User: The target is thioredoxin from Haloquadratum walsbyi.

Target sequence: MTVKLLDFYADWCGPCKTQDPILDELESDYNEVAFEKIDVDSKQDIANQYEVRSLPTVVIENDDGVVDRFIGVTQREDIETAIQQAL

Starting minibinder: SSYSPMTVEDLDKQVKAMAEAKGISEEDARAKLRKTLADLVGGDASKPLTDEQLEALAKRSGMDREALEEILR

Modelled complex:
Amino acid sequence: MTVKLLDFYADWCGPCKTQDPILDELESDYNEVAFEKIDVDSKQDIANQYEVRSLPTVVIENDDGVVDRFIGVTQREDIETAIQQAL
Amino acid sequence: SSYSPMTVEDLDKQVKAMAEAKGISEEDARAKLRKTLADLVGGDASKPLTDEQLEALAKRSGMDREALEEILR
């Protein structure tokens, strides 16, 4: 499975700053996963396509589609479990 | 540990930083921010938000209510 993690954020989003180091650590540990940071101010069409209504939002998808979706600041353990399920 | 919503005191600084990073005017940066906020609430960008929509948006955006009222004015 090809696994992608989509990180929907904005520069003005305070809780997004809390999420950033959690995702950075996961990215260093899971080099087989494609981490894509999506700035919702610049890529509003992509944010709308994924129906993003809260920030931060993390979407995990693989070849079969969206595997999981996390709303708000989400701890490493929950995201890591979803990554492993998607692999 | 604690997180901090973006406050009205930080709004001008964040708009200026966004404008510089994207190579646009501060007026255009404010318009983009308004568009993103409207998309988050799922509303019509041309219509004022209700109190309920503003409270939900504060939670969803990580901005305090005063900052939202200022940018959406």
């Amino acid at each position: 499975m090809t696994v992608k993690l989509l990180d929907f954020y904005a520069d003005w989003c305070g809780p997004c700053k809390t999420q950033d180091p959690i995702l950075d650590e996961l990215e260093s540990d899971y080099n087989e996963v494609a981490f894509e940071k999506i700035d919702v101010d610049s890529k509003q069409d992509i944010a709308n396509q994924y129906e993003v209504r809260s920030l931060p939002t993390v979407v995990i998808e693989n070849d079969d589609g969206v595997v999981d979706r996390f709303i708000g600041v989400t701890q490493r353990e929950d995201i890591e479990t979803a990554i492993q399920q998607a692999l | 540990s604690s997180y901090s919503p973006m406050t009205v005191e930080d709004l001008d600084k964040q708009v200026k930083a966004m404008a510089e990073a994207k190579g646009i005017s501060e007026e255009d940066a404010r318009a983009k921010l308004r568009k993103t906020l409207a998309d988050l609430v799922g509303g019509d960008a041309s219509k004022p938000l209700t109190d309920e929509q503003l409270e939900a948006l504060a939670k969803r955006s990580g901005m305090d209510r005063e900052a939202l009222e200022e940018i959406l004015r």

Expert: Every structure and binding outcome here is a computer prediction, not a measurement.

User: What happens with K32→M + M63→A? Binder K32 hydrogen-bonds to target Q44 and the D41 backbone, and binder M63 rests against target W12.

Expert: The modelled interaction gets weaker, so the starting design remains the parent sequence. The variant has no reliable placement. Alanine may leave W12 less covered, though the two mutations cannot be separated.

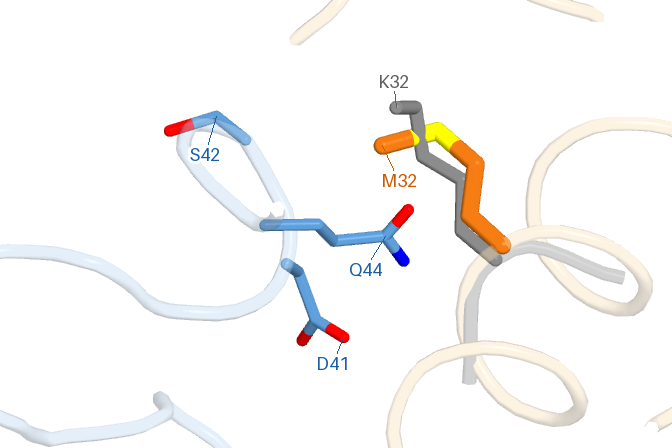
K32→M near target D41, S42 and Q44, with the old side chain gray, the new one orange and target residues blue. The close-ups each come from a single predicted structure, whose polar contacts are dashed; the text goes by what most predictions agree on, which may be fewer bonds.

User: And K32→A + G62→D? Besides those K32 bonds, this involves a binder loop glycine that grazes target W12, G14 and P15.

Expert: The modelled interaction gets much weaker, and both mutations are dropped. The binding geometry is uncertain, but a charged side chain may not fit where glycine lets the loop approach the target.

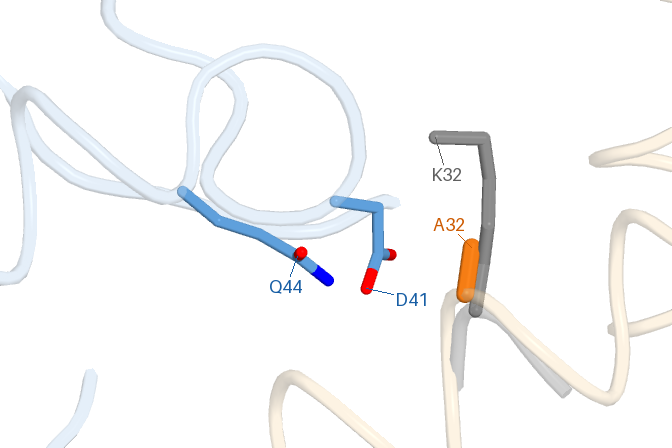
K32→A beside target D41 and Q44.

User: What about Y3→F + L40→Y? Binder Y3, in a loop, contacts target P15, while L40 on helix 2 contacts target R53.

Expert: This pair makes the modelled interaction far weaker, leaving the parent sequence unchanged. No dependable complex emerges. One hydroxyl is removed and a ring bearing another is added, and either could be responsible.

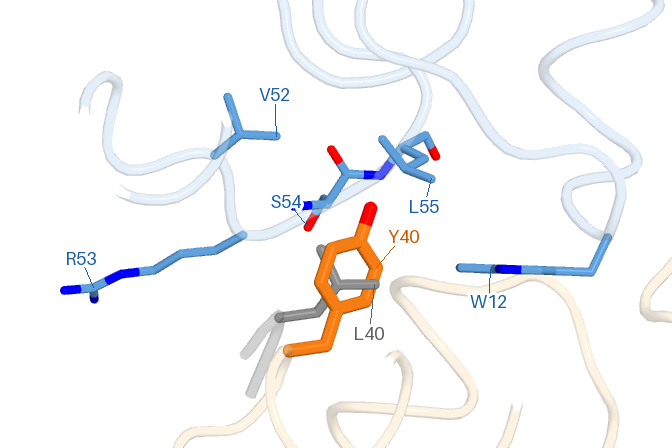
L40→Y among target W12 and V52 through L55.

User: What does L40→F do alone, at that same contact with target R53?

Expert: The modelled interaction gets stronger, and this variant becomes the parent sequence. Binder F40 lies against target V52, R53, S54 and L55. Its broad, nonpolar ring probably covers this loop more fully than leucine can.

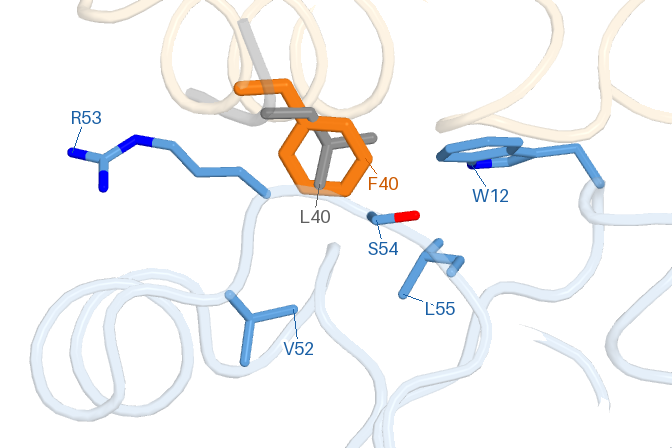
L40→F among target W12 and V52 through L55.

User: How about Y3→F + R60→K? Binder Y3 now touches target T18 and bonds to it through its backbone. R60, on helix 3, contacts target S54 and hydrogen-bonds to the R53 and L55 backbones.

Expert: The modelled interaction is much weaker, so neither is kept. The binder cannot be placed with confidence. Lysine preserves the charge but may lack the reach and hydrogen-bonding geometry of arginine.

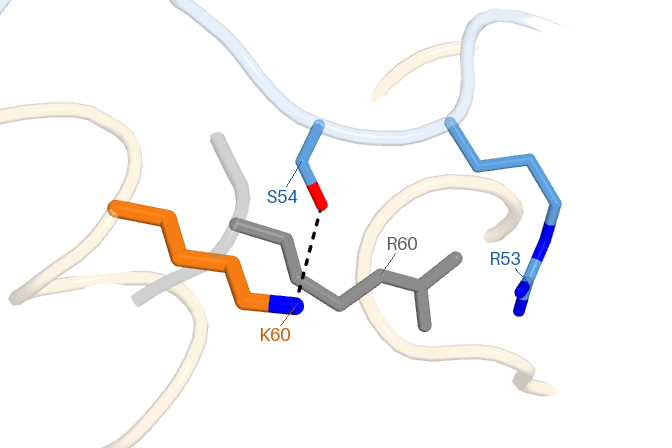
R60→K beside target R53 and S54.

User: And F40→M + S61→E? Binder F40 covers target V52 through L55, and S61 on helix 3 touches target W12.

Expert: A far weaker modelled interaction rules this variant out, and its contacts are unresolved. Methionine gives up the flat ring, while glutamate may push a charge against the tryptophan.

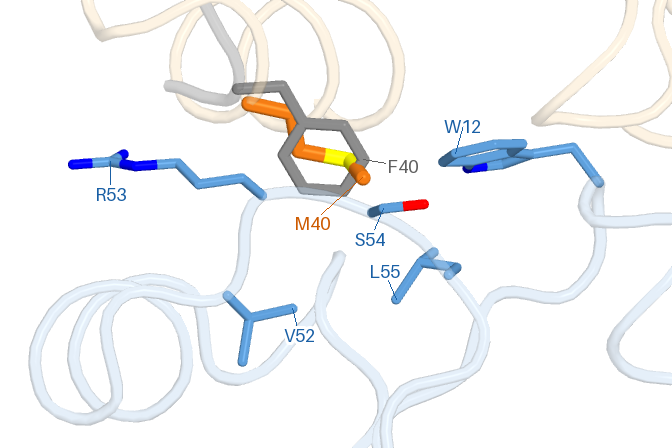
F40→M among target W12 and V52 through L55.

User: What comes of S4→D + K32→A? Binder loop residue S4 skims target G14 and P15, and K32 on helix 2 now makes only a backbone hydrogen bond to target Q44.

Expert: Together they strengthen the modelled interaction, and both enter the parent sequence. Binder D4 only brushes target G14, and A32 keeps the Q44 bond, which needs no long side chain. These contacts do not explain the gain.

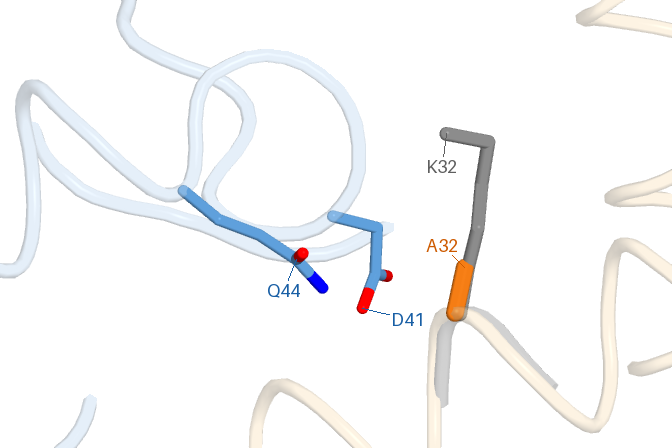
K32→A beside target D41 and Q44.

User: What about Y3→V + L33→R? Binder Y3 sits against target P15, and L33 on helix 2 against target W12.

Expert: The modelled interaction weakens sharply, and the parent sequence stands. Binder V3 meets target G14, and R33 still reaches W12. Binder T36 gains a bond to the target V40 backbone and L37 gains contact with W12, but R60 loses its bond to the target R53 backbone. A charge at position 33 may disturb the nonpolar packing.

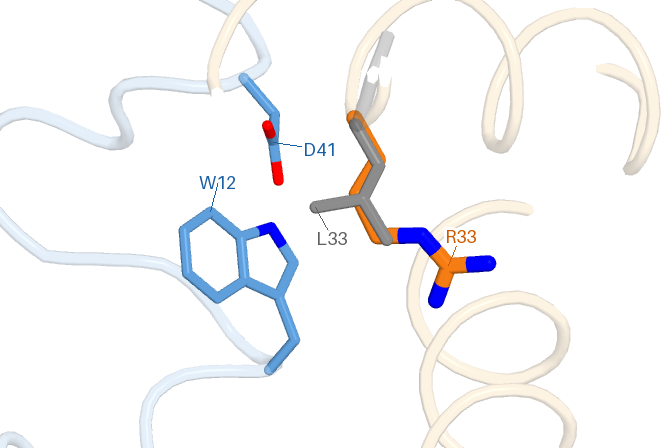
L33→R near target W12 and D41.

User: And D4→S + F40→L? Binder D4 grazes target G14, while F40 spans target V52 through L55.

Expert: The modelled interaction gets weaker, so this pair is set aside. Binder S4 still grazes G14 and Y3 picks up target V73, but L40 contacts only target R53. Losing the ring is the likely cost, consistent with the single mutation at position 40.

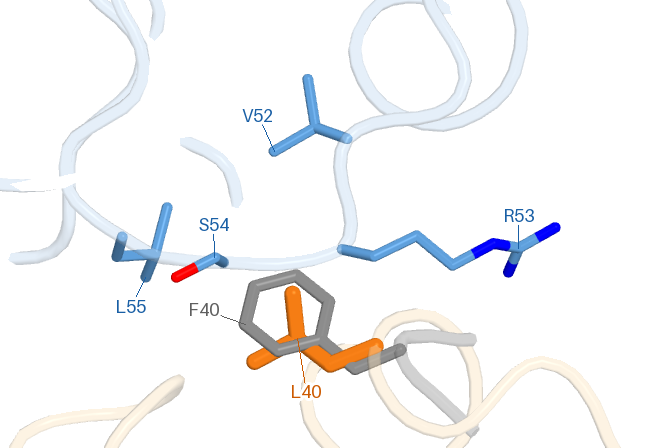
F40→L beside target V52, R53, S54 and L55.

User: How does D39→Y + M63→F fare? Binder D39, on helix 2, touches and hydrogen-bonds to target N48, and M63 lies on target W12.

Expert: It gives a much weaker modelled interaction and is discarded. Both rings keep those contacts, and binder Q14 and L37 gain packing with W12. However, binder A32 loses target Q44, T36 loses its packing with V40, and F40 loses V52. The added bulk may shift helix 2.

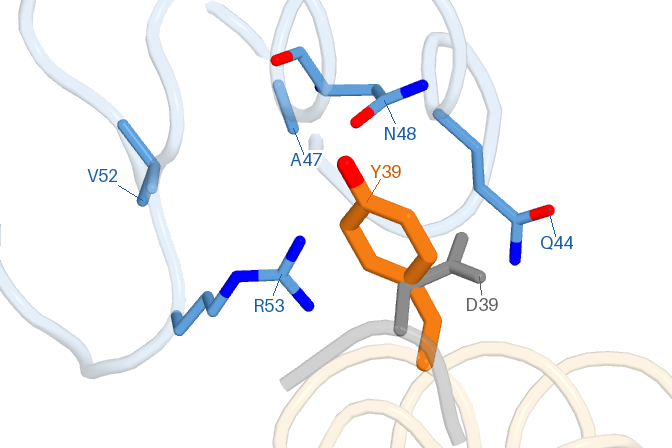
Binder D39→Y near target Q44, A47, N48, V52 and R53.

User: What about K22→P + F40→L? Binder K22, on helix 1, forms salt bridges with target D11 and D39, and F40 covers target V52 through L55.

Expert: The modelled interaction becomes far weaker, and the parent sequence is retained. There is no trustworthy pose. Proline cannot form salt bridges and may distort the helix, probably compounding the loss of the ring.

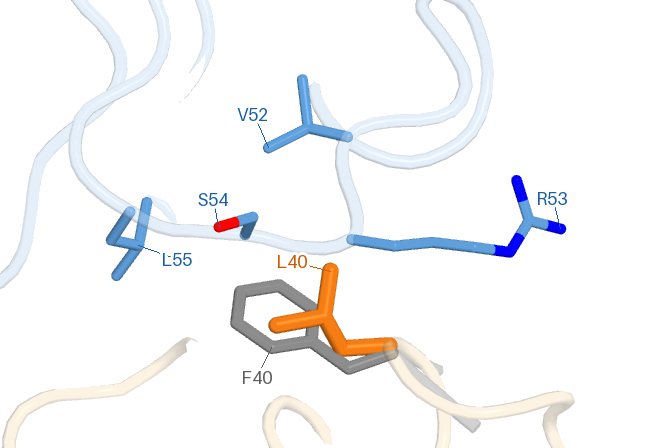
F40→L by target V52 through L55, with the variant overlaid on the parent's pose.

User: And K22→H + S61→N? These replace the binder's partner for target D11 and D39 and its serine against target W12.

Expert: Neither carries forward, as the modelled interaction is much weaker. The placement is uncertain. Histidine, mostly uncharged, probably pairs poorly with the aspartates, and asparagine may crowd W12.

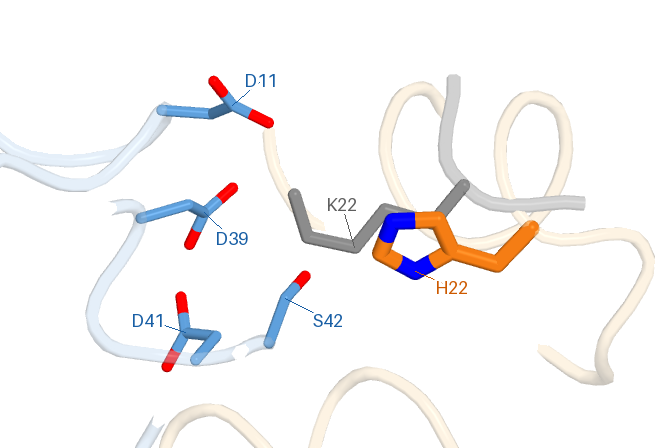
K22→H by target D11, D39, D41 and S42, with the variant overlaid on the parent's pose.

User: What does D4→S + Q14→V do? Binder D4 brushes target G14, and Q14 on helix 1 only skims target D11 and W12.

Expert: The modelled interaction gets stronger, making this the parent sequence. Binder V14 settles against W12, S4 lightly touches target G14 and P15, and Y3 gains target V73. A compact nonpolar valine plausibly suits the tryptophan, though its effect is not isolated.

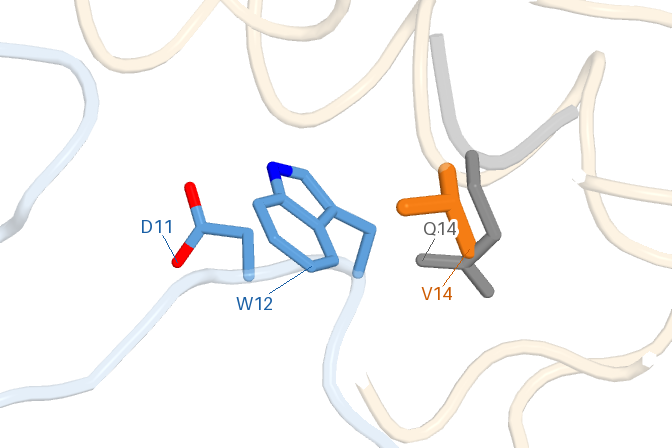
Q14→V beside target D11 and W12.

User: How about M6→S + R60→D? Binder loop residue M6 contacts target W12, and R60 hydrogen-bonds along target R53, S54 and L55.

Expert: They greatly weaken the modelled interaction and are not kept. No reliable arrangement is found. Serine offers W12 little nonpolar surface, and aspartate cannot donate hydrogen bonds as arginine's side chain does, so both may contribute.

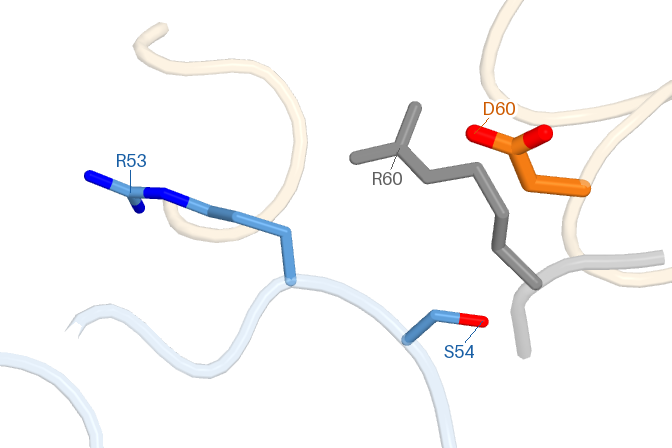
R60→D beside target R53 and S54.

User: And K22→Y + F40→L? Binder K22 still bridges target D11 and D39, and F40 still lies along target V52 through L55.

Expert: The modelled interaction ends up far weaker, so the parent sequence holds. The new contacts cannot be assigned. Tyrosine lacks the positive charge, which probably adds to the cost of leucine at position 40.

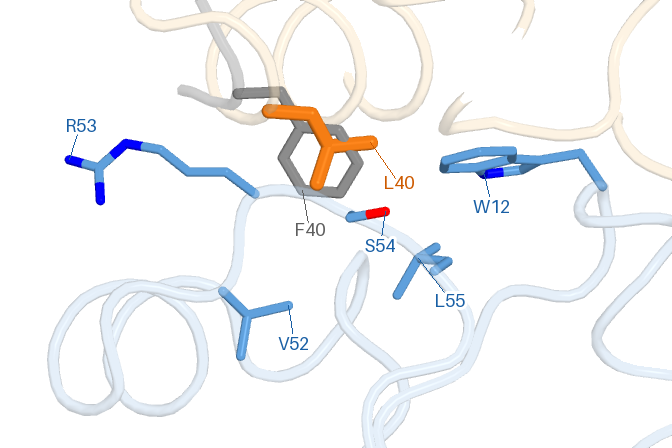
F40→L by target W12 and V52 through L55, with the variant overlaid on the parent's pose.

User: What about L33→F + R60→K? Binder L33 touches target W12, and R60 bonds along target R53 through L55.

Expert: This variant is dropped for a much weaker modelled interaction, and its pose is unresolved. Both variants containing R60→K fare poorly, which suggests that charge alone is insufficient, although phenylalanine could also crowd W12.

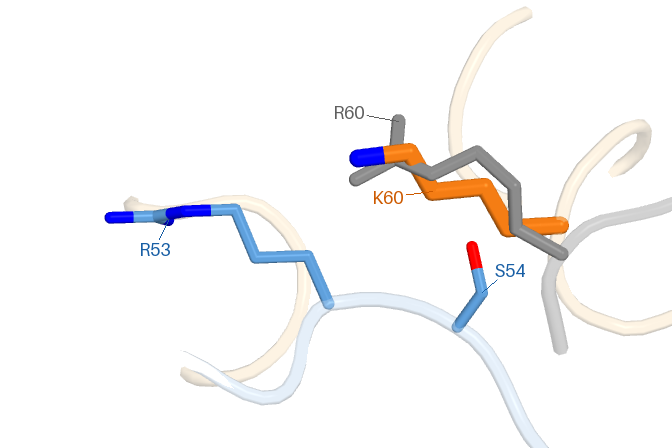
R60→K near target R53 and S54.

User: What happens with M18→I + G62→T? Binder M18, on helix 1, contacts target D41, and G62 shares a backbone-to-backbone hydrogen bond with target G14.

Expert: The modelled interaction gets much weaker, and the parent sequence stays. With no dependable complex, the cause is tentative: threonine may disfavor the loop shape that glycine allows, and isoleucine has less reach than methionine.

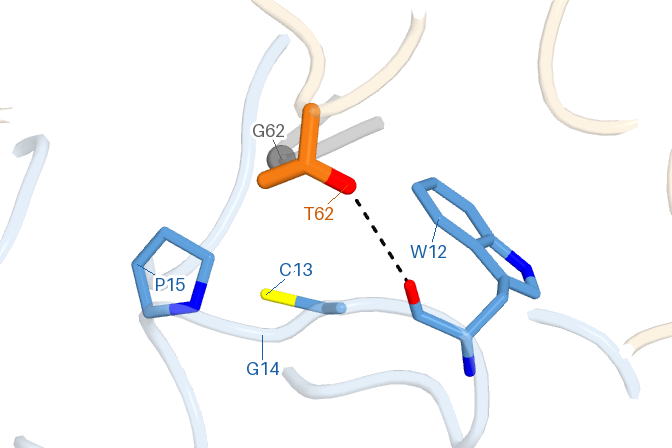
G62→T near target W12, C13, G14 and P15.

User: And L33→I + D39→Q? Binder L33 rests on target W12, while binder D39 touches and hydrogen-bonds to target N48.

Expert: The modelled interaction grows stronger, and both mutations are kept. Binder I33 stays against W12, while Q39 only grazes target Q44, N48 and R53. Binder K22 gains a hydrogen bond to target S42, and K35 gains one to target Q44. A subtle repacking may explain the gain, but neither mutation can be credited alone.

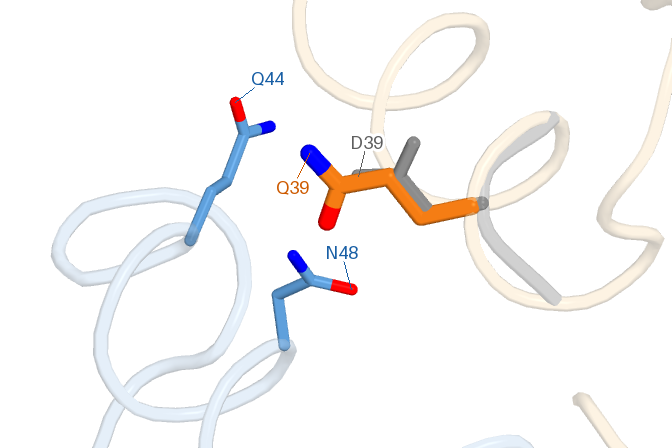
Binder D39→Q beside target Q44 and N48.

User: Which design is best overall?

Expert: It carries Q14→V + K32→A + L33→I + D39→Q + L40→F. Its modelled interaction is far stronger than the starting design's, and its interface is predicted with confidence.

Final sequence: SSYSPMTVEDLDKVVKAMAEAKGISEEDARAAIRKTLAQFVGGDASKPLTDEQLEALAKRSGMDREALEEILR

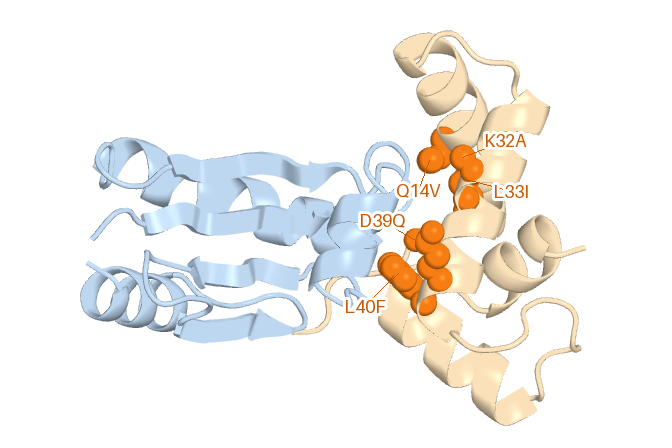
The final complex, with the target pale blue, the binder pale orange and side chains that differ from the start as orange spheres.

User: What does this target want from a binder?

Expert: The predictions favor a snug, mostly nonpolar pocket around target W12, formed by binder M6, V14, I33, T36, L37, S61 and M63. They also favor phenylalanine at binder position 40 against target V52 through L55, the only preference established by a single mutation.

Around that core, they favor keeping binder R60 for hydrogen bonds to the same target loop, K22 for a salt bridge to target D39, and G62 for a backbone bond to target G14. Binder T36 bonds to target D41 and Q44, and K35 to Q44. Binder position 32 can be small, and position 39 need not bond to target N48.

The predictions disfavor charges or larger rings in the W12 pocket, larger residues at binder positions 61 and 62, and replacing binder Y3, K22, F40 or R60. Apart from F40, these cautions rest on paired mutations, so each residue's share remains uncertain.